Client: The target is an AAA family ATPase from Prevotella.

Target sequence: MKRKIYQQLLKWKENKDRKPLMLLGARQVGKTWIMQHFGEREYNKVAYVNCDDEPRMKQLFDLDYDINRILMTLQAITGVKVTPGDTLIILDEIQEIPRGLHSLKYFCEKAPEYHLTSSSCHPKIFVKEFSYF

Starting binder: MKKYIEIGIEIDGQPIYIPRLDKSSDIDKKMKELLNFMKPFILASEVKSLEKEIEEIKERAKKILNQ

Here is the predicted structure of the unmutated complex.
Amino acid sequence: MKRKIYQQLLKWKENKDRKPLMLLGARQVGKTWIMQHFGEREYNKVAYVNCDDEPRMKQLFDLDYDINRILMTLQAITGVKVTPGDTLIILDEIQEIPRGLHSLKYFCEKAPEYHLTSSSCHPKIFVKEFSYF
Amino acid sequence: MKKYIEIGIEIDGQPIYIPRLDKSSDIDKKMKELLNFMKPFILASEVKSLEKEIEEIKERAKKILNQ
Repeated sequence: MKRKIYQQLLKWKENKDRKPLMLLGARQVGKTWIMQHFGEREYNKVAYVNCDDEPRMKQLFDLDYDINRILMTLQAITGVKVTPGDTLIILDEIQEIPRGLHSLKYFCEKAPEYHLTSSSCHPKIFVKEFSYF
Repeated sequence: MKKYIEIGIEIDGQPIYIPRLDKSSDIDKKMKELLNFMKPFILASEVKSLEKEIEEIKERAKKILNQ
């Protein structure tokens, strides 16, 4: 399990069209550890945030998706300077931030040079029926 | 009686994407849109698992709209 995910992370890092990555699943303990381990081995710096435990993340995307503001906030929270290609950003439990998942789209479009991994609980895909007389 | 459905992705009660469907002919298109929203950000192995889940929900949605 861990060895397989690590190899997928390596392929992700080397992909020229790399996009922000979100690891899915229940609270299986391996995800936080493997992202941090991967970051420590493959990058010079790791900027890690557990979104469940960091109050400053709760409003991060309330105003906008300004990448510079978001990066400055992450640097303040982690104490780590975030540099493209040099630093891995890890947003653990990203579902705990309002609009956190939508922010991946904006990182993909506006700041693809930044390497970002995240984790989330498994998404619920739903069908709701409506009937009218 | 008229029937309409909503299909979407929800994490922890927060809807991320909700395509509304009132025609069974739109189901395949909207399910593809749902997959394409998630696909760029997850591992290839997770894409395959998500595709299977989406296919199951697609069949259930068709049953609802067609009886």

Consultant: Every structure and outcome here comes from computation rather than measurement.

Client: The first mutant has binder swaps E6→P, I7→F, F37→R and L43→K. E6 pairs backbones with target K128, L43 rests on target Q8, L21 and L23, and the other two make only glancing contact.

Consultant: Computed binding drops sharply, with no reliable pose. Proline lacks the backbone NH used in strand pairing, and lysine brings charge to a greasy patch, so either could be responsible.

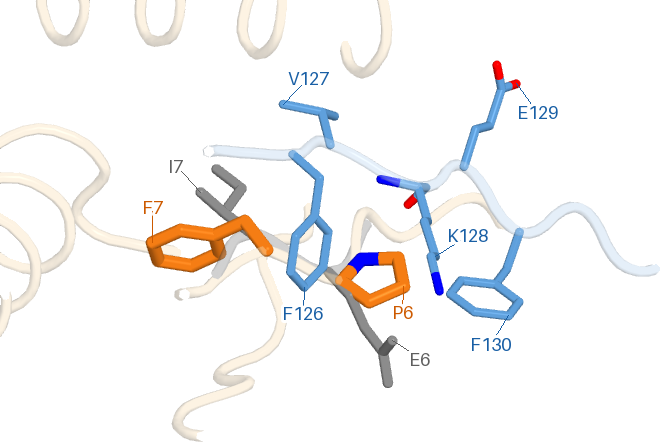
E6→P and I7→F laid onto the earlier pose beside target F126 to F130, with old side chains gray, new ones orange and target residues blue. In every panel, a dashed line is a polar contact in that particular model; the discussion ignores those that don't recur across predictions.

Client: What about M1→E, L34→F and F41→D? M1 touches target S131 and F133, L34 target I125, and F41 target P20, L104 and K105.

Consultant: They are predicted to destabilize the complex, and the pose is uncertain. Replacing a packed ring with a charge may be costly, though no swap is isolated.

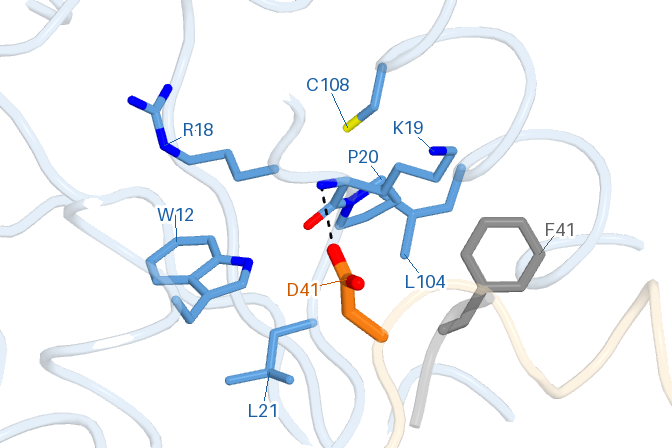
F41→D near target K19, P20 and L104.

Client: And D12→N alone? This loop aspartate sits close to target E96.

Consultant: Computed binding goes up, making this the best design so far. N12 hydrogen-bonds to target E96 and lies against Q95. The neutral amide probably relieves repulsion between two acids.

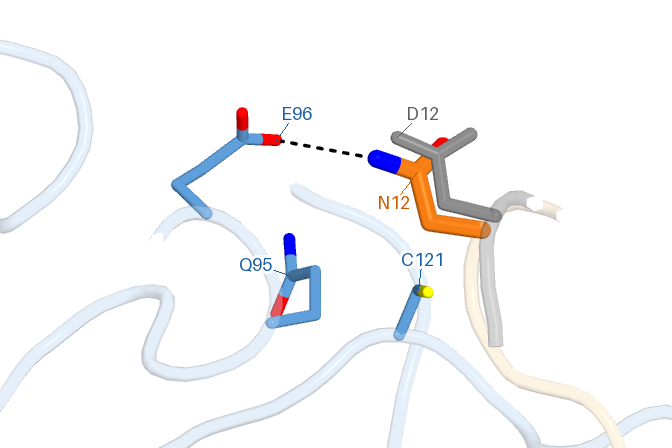
D12→N beside target Q95, E96 and C121.

Client: Next come I18→V, M38→L, I57→V and R60→I. I18 touches target F126, M38 grazes target M22, I57 meets target I125 and V127, and R60 also meets V127.

Consultant: The set is predicted to stabilize the complex and is kept. L38 settles against target L101 and P123, both valines preserve their contacts, and I60 has no consistent partner here. Leucine's hydrophobic fit may help, but the credit cannot be divided.

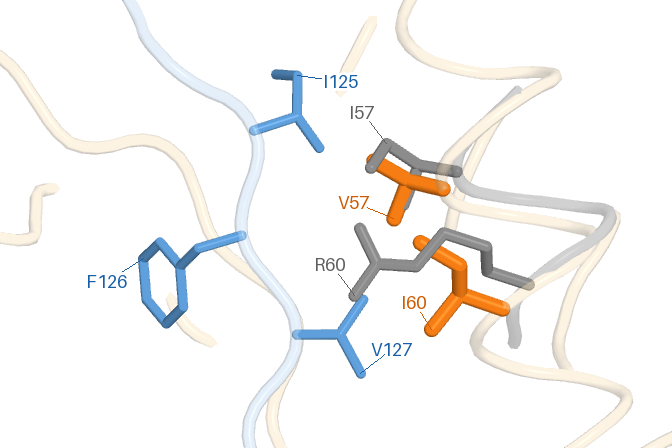
I57→V and R60→I beside target I125, F126 and V127.

Client: What does L50→S do? In the best design so far, this second-helix leucine only brushes target P123.

Consultant: Computed binding falls steeply. S50 makes no lasting target contact, but so small a loss hardly explains the result. Perhaps leucine supports the binder's own fold.

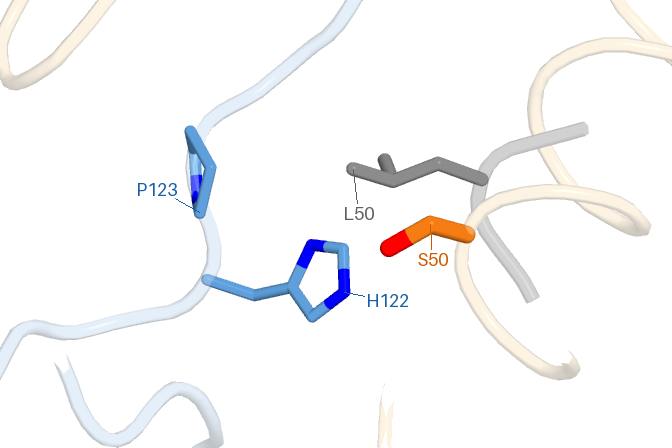
L50→S near target H122 and P123.

Client: How about I11→L, D22→N, E46→D and E53→K? I11 touches target Q95 and P123, and D22 has no regular partner. E46 and E53 hydrogen-bond to the backbones of target L24 and I125, respectively.

Consultant: Computed binding is essentially unchanged, so the swaps are dropped. Both hydrogen bonds go, although packing there remains. L11 meets target C121 and P123, and binder I42 gains target M22, possibly offsetting the losses.

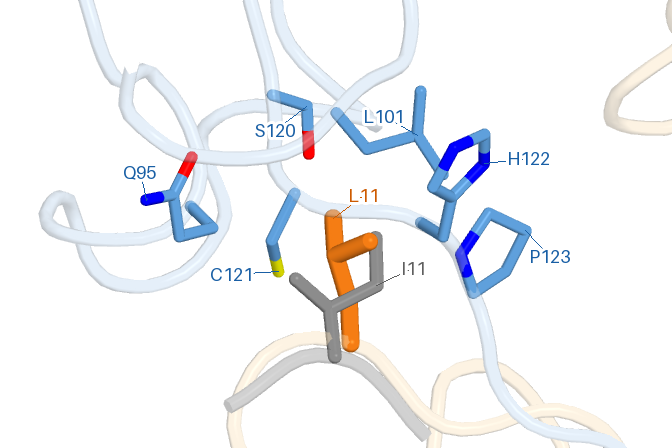
I11→L among target Q95, C121 and P123.

Client: And I7→V with F41→N? I7 lies against target V127. F41, in the first helix, contacts target P20, L104 and K105 and pairs backbones with M22.

Consultant: This pair raises computed binding and is carried forward. V7 still touches target V127. N41 keeps the pairing, meets target L101, and hydrogen-bonds to K105 and the P20 backbone. Binder F37 also gains target K105. An amide plausibly suits these polar partners, though V7 may contribute.

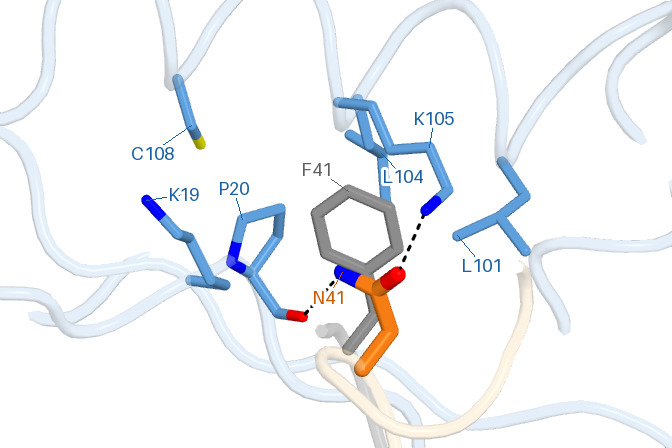
F41→N among target P20, L101, L104 and K105.

Client: What of Y4→L, L38→W and I54→L? Y4 lies on target F130 and Y132, L38 on target P123, and I54 on target I125.

Consultant: They are predicted to destabilize the complex greatly, leaving no dependable pose. Lost aromatic packing or crowding by tryptophan could be the cause.

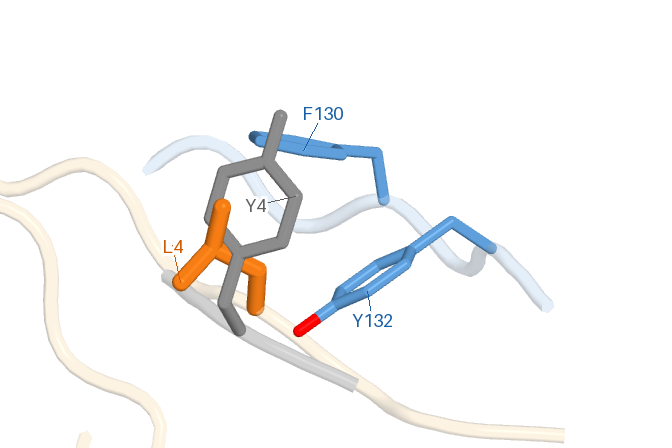
Y4→L beside target F130 and Y132.

Client: Take E10→Q, L34→E, L43→D and A44→W. E10 pairs with target K124, L34 grazes target I125, L43 nestles among target I5, Q8, L21 and L23, and A44's backbone bonds to that Q8.

Consultant: Computed binding goes far down, and the binder cannot be placed reliably. Aspartate in L43's largely hydrophobic site is one suspect.

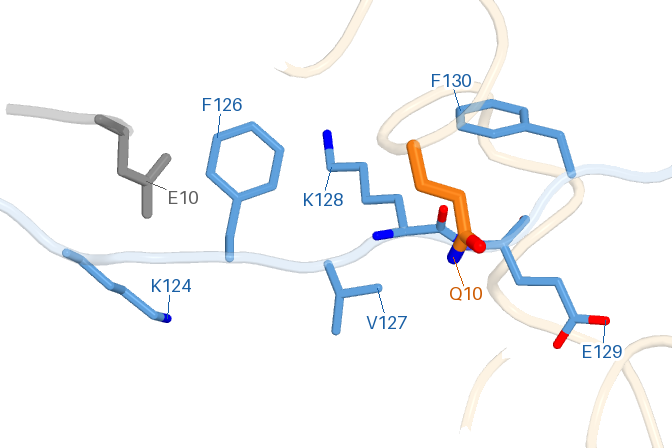
E10→Q laid onto the earlier pose near target K124 and F126.

Client: And E6→H, L34→H and S45→M? E6 pairs with target K128 and touches F130, L34 skims target I125, and S45 hydrogen-bonds to target Q8.

Consultant: Strong destabilization is predicted. Without a trustworthy pose, the contacts cannot say why.

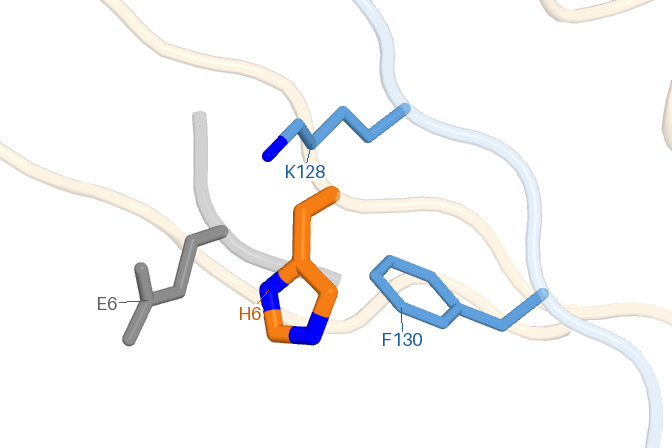
E6→H beside target K128 and F130.

Client: What about just I42→Y? This loop isoleucine leans on target L24.

Consultant: Computed binding drops heavily. Y42 keeps target L24 and hydrogen-bonds to H122, and other contacts appear, but binder I16 and F37 lose backbone hydrogen bonds to target H102 and K105. The larger ring seems to shift the binder away from that target helix.

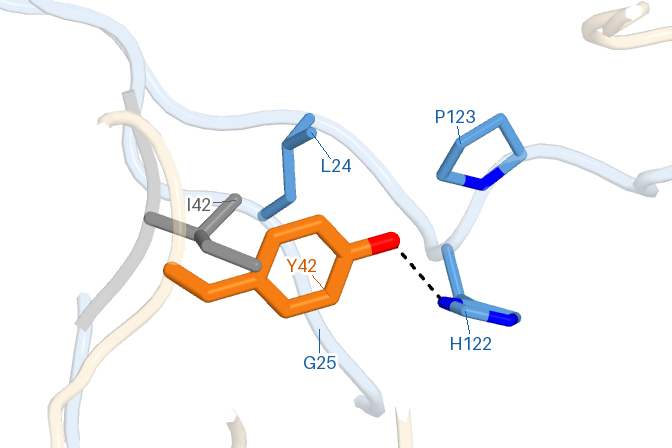
I42→Y near target L24 and H122, with the old binder laid onto the new pose.

Client: Then E46→I and V57→P, both in the second helix? E46 bonds to the backbone of target L24, while V57 touches target I125 and V127.

Consultant: This mutant is predicted to destabilize the complex severely, and its placement is unresolved. Isoleucine's side chain cannot hydrogen-bond, and proline probably disrupts the helix.

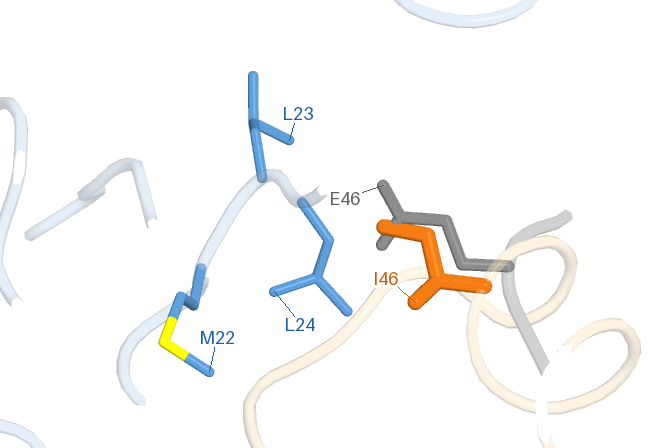
E46→I laid onto the earlier pose beside target M22, L23 and L24.

Client: How do V18→Y, R20→N, L38→M and S45→L fare? V18 touches target F126, R20 brushes target Y132, L38 meets target P123, and S45 bonds to target Q8.

Consultant: There is a large fall in computed binding, with no credible pose. Tyrosine may be too bulky, but the cause remains open.

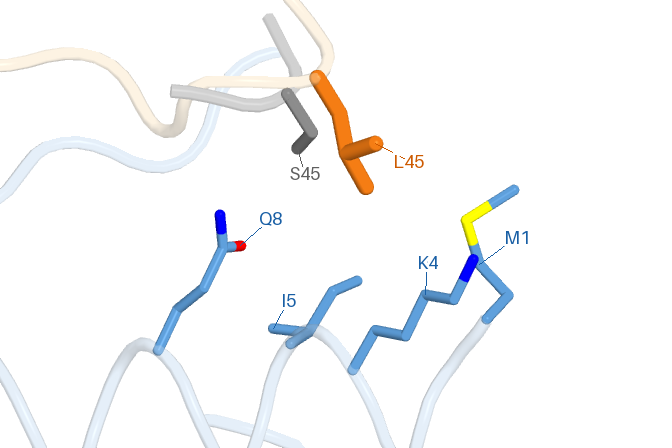
S45→L near target K4, I5 and Q8.

Client: Consider E6→G, L34→W, S45→R and S49→V. E6 lies on target F130, L34 grazes target I125, S45 bonds to target Q8, and S49 lacks a regular partner.

Consultant: Computed binding goes down sharply. W34 gains packing against target P123 and I125, while R45 and V49 only skim the target. G6 keeps its backbone pairing but loses target F130, and binder K3 and I5 lose target E129 and V127. Flexible glycine may loosen the strand.

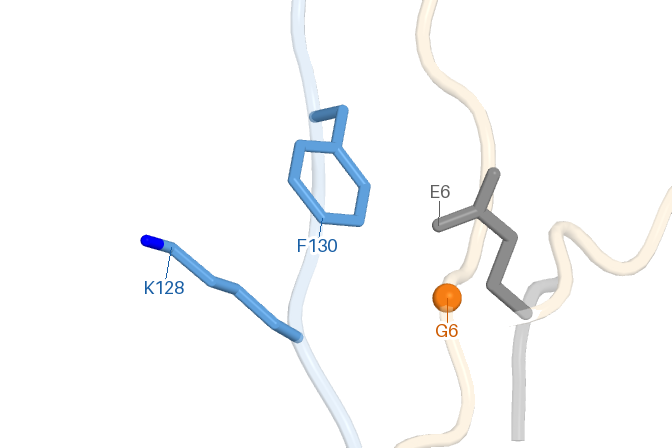
E6→G beside target K128 and F130.

Client: And L21→V, S45→E and S49→E? Of these binder residues, only S45 consistently touches the target, at Q8.

Consultant: They are predicted to stabilize the complex, and all are kept. The contacts don't explain it: E45 merely grazes target Q8, the others stay unengaged, and binder N41 stops packing against target K105. Added negative charge might complement nearby target lysines.

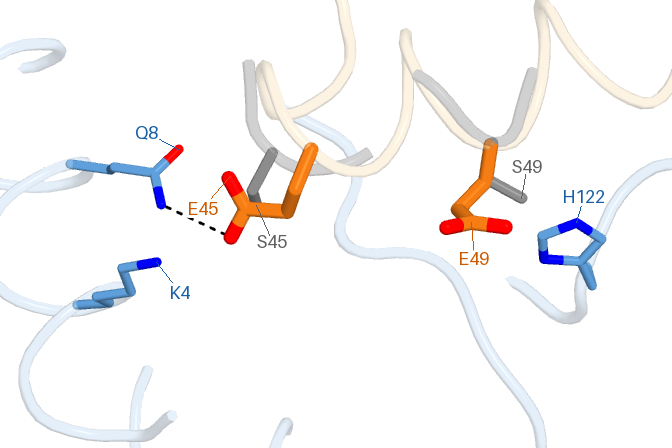
S45→E and S49→E near target K4, Q8 and H122.

Client: What about I9→L, I16→V and N41→Y? I9 brushes target P123 to F126, I16's backbone bonds to target H102, and N41 bonds to target P20, M22 and K105.

Consultant: Computed binding goes down. L9 and V16 keep their contacts. Y41 lies against target K19, P20 and K105 but gives up the hydrogen bonds to the latter two, a plausible cause.

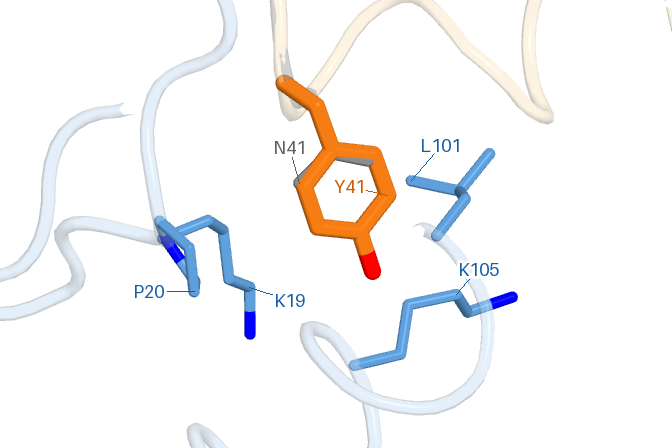
N41→Y among target K19, P20, L101 and K105.

Client: And N41→Y by itself, replacing that same hydrogen-bonded asparagine?

Consultant: It too is predicted to destabilize the complex, so this swap suffices. Y41 retains pairing with target M22, but the same two bonds vanish, and binder F37 loses target K105. Ring packing apparently cannot replace the amide's bonds.

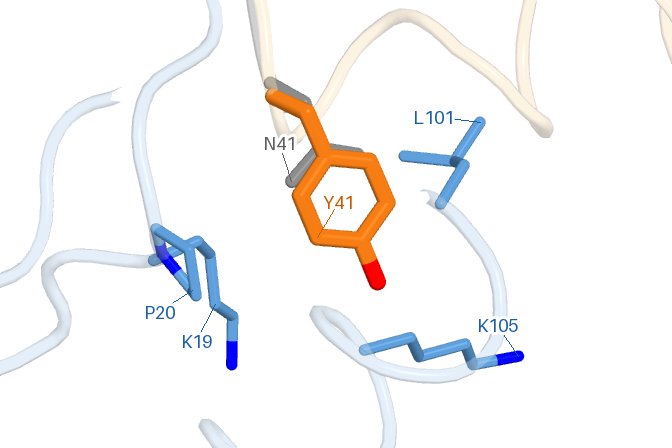
N41→Y alone, beside target K19, P20, L101 and K105.

Client: Which design comes out best overall?

Consultant: The one carrying I7→V, D12→N, I18→V, L21→V, M38→L, F41→N, S45→E, S49→E, I57→V and R60→I. Its computed binding is far above the start's, and its interface is confidently predicted.

Final binder: MKKYIEVGIEINGQPIYVPRVDKSSDIDKKMKELLNFLKPNILAEEVKELEKEIEEVKEIAKKILNQ

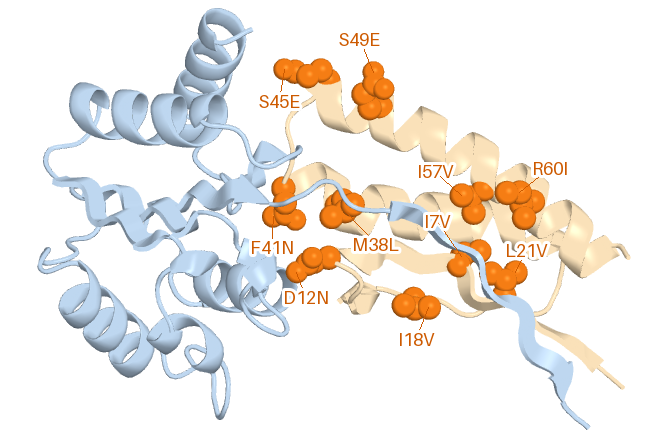
The final complex, with the target pale blue, the binder pale orange and side chains that differ from the start as orange spheres.

Client: So what does this target want from a binder?

Consultant: The predictions favor a strand whose positions 2, 4, 6, 8 and 10 pair backbones with the target's K124 to Y132 strand, with aromatic Y4 against target F130 and Y132. Hydrophobic binder residues 50, 54, 57, 60 and 64 cover target I125 and V127. Binder I42, L43 and E46 hold the target's L21 to L24 stretch through aliphatic packing and a hydrogen bond. Asparagine is favored at 12, beside target E96, and at 41, between target P20 and K105.

They disfavor tyrosine at 41 or 42 and serine at 50. Less certainly, because these came with other swaps, they argue against proline or glycine at 6, proline at 57 and charge at 43.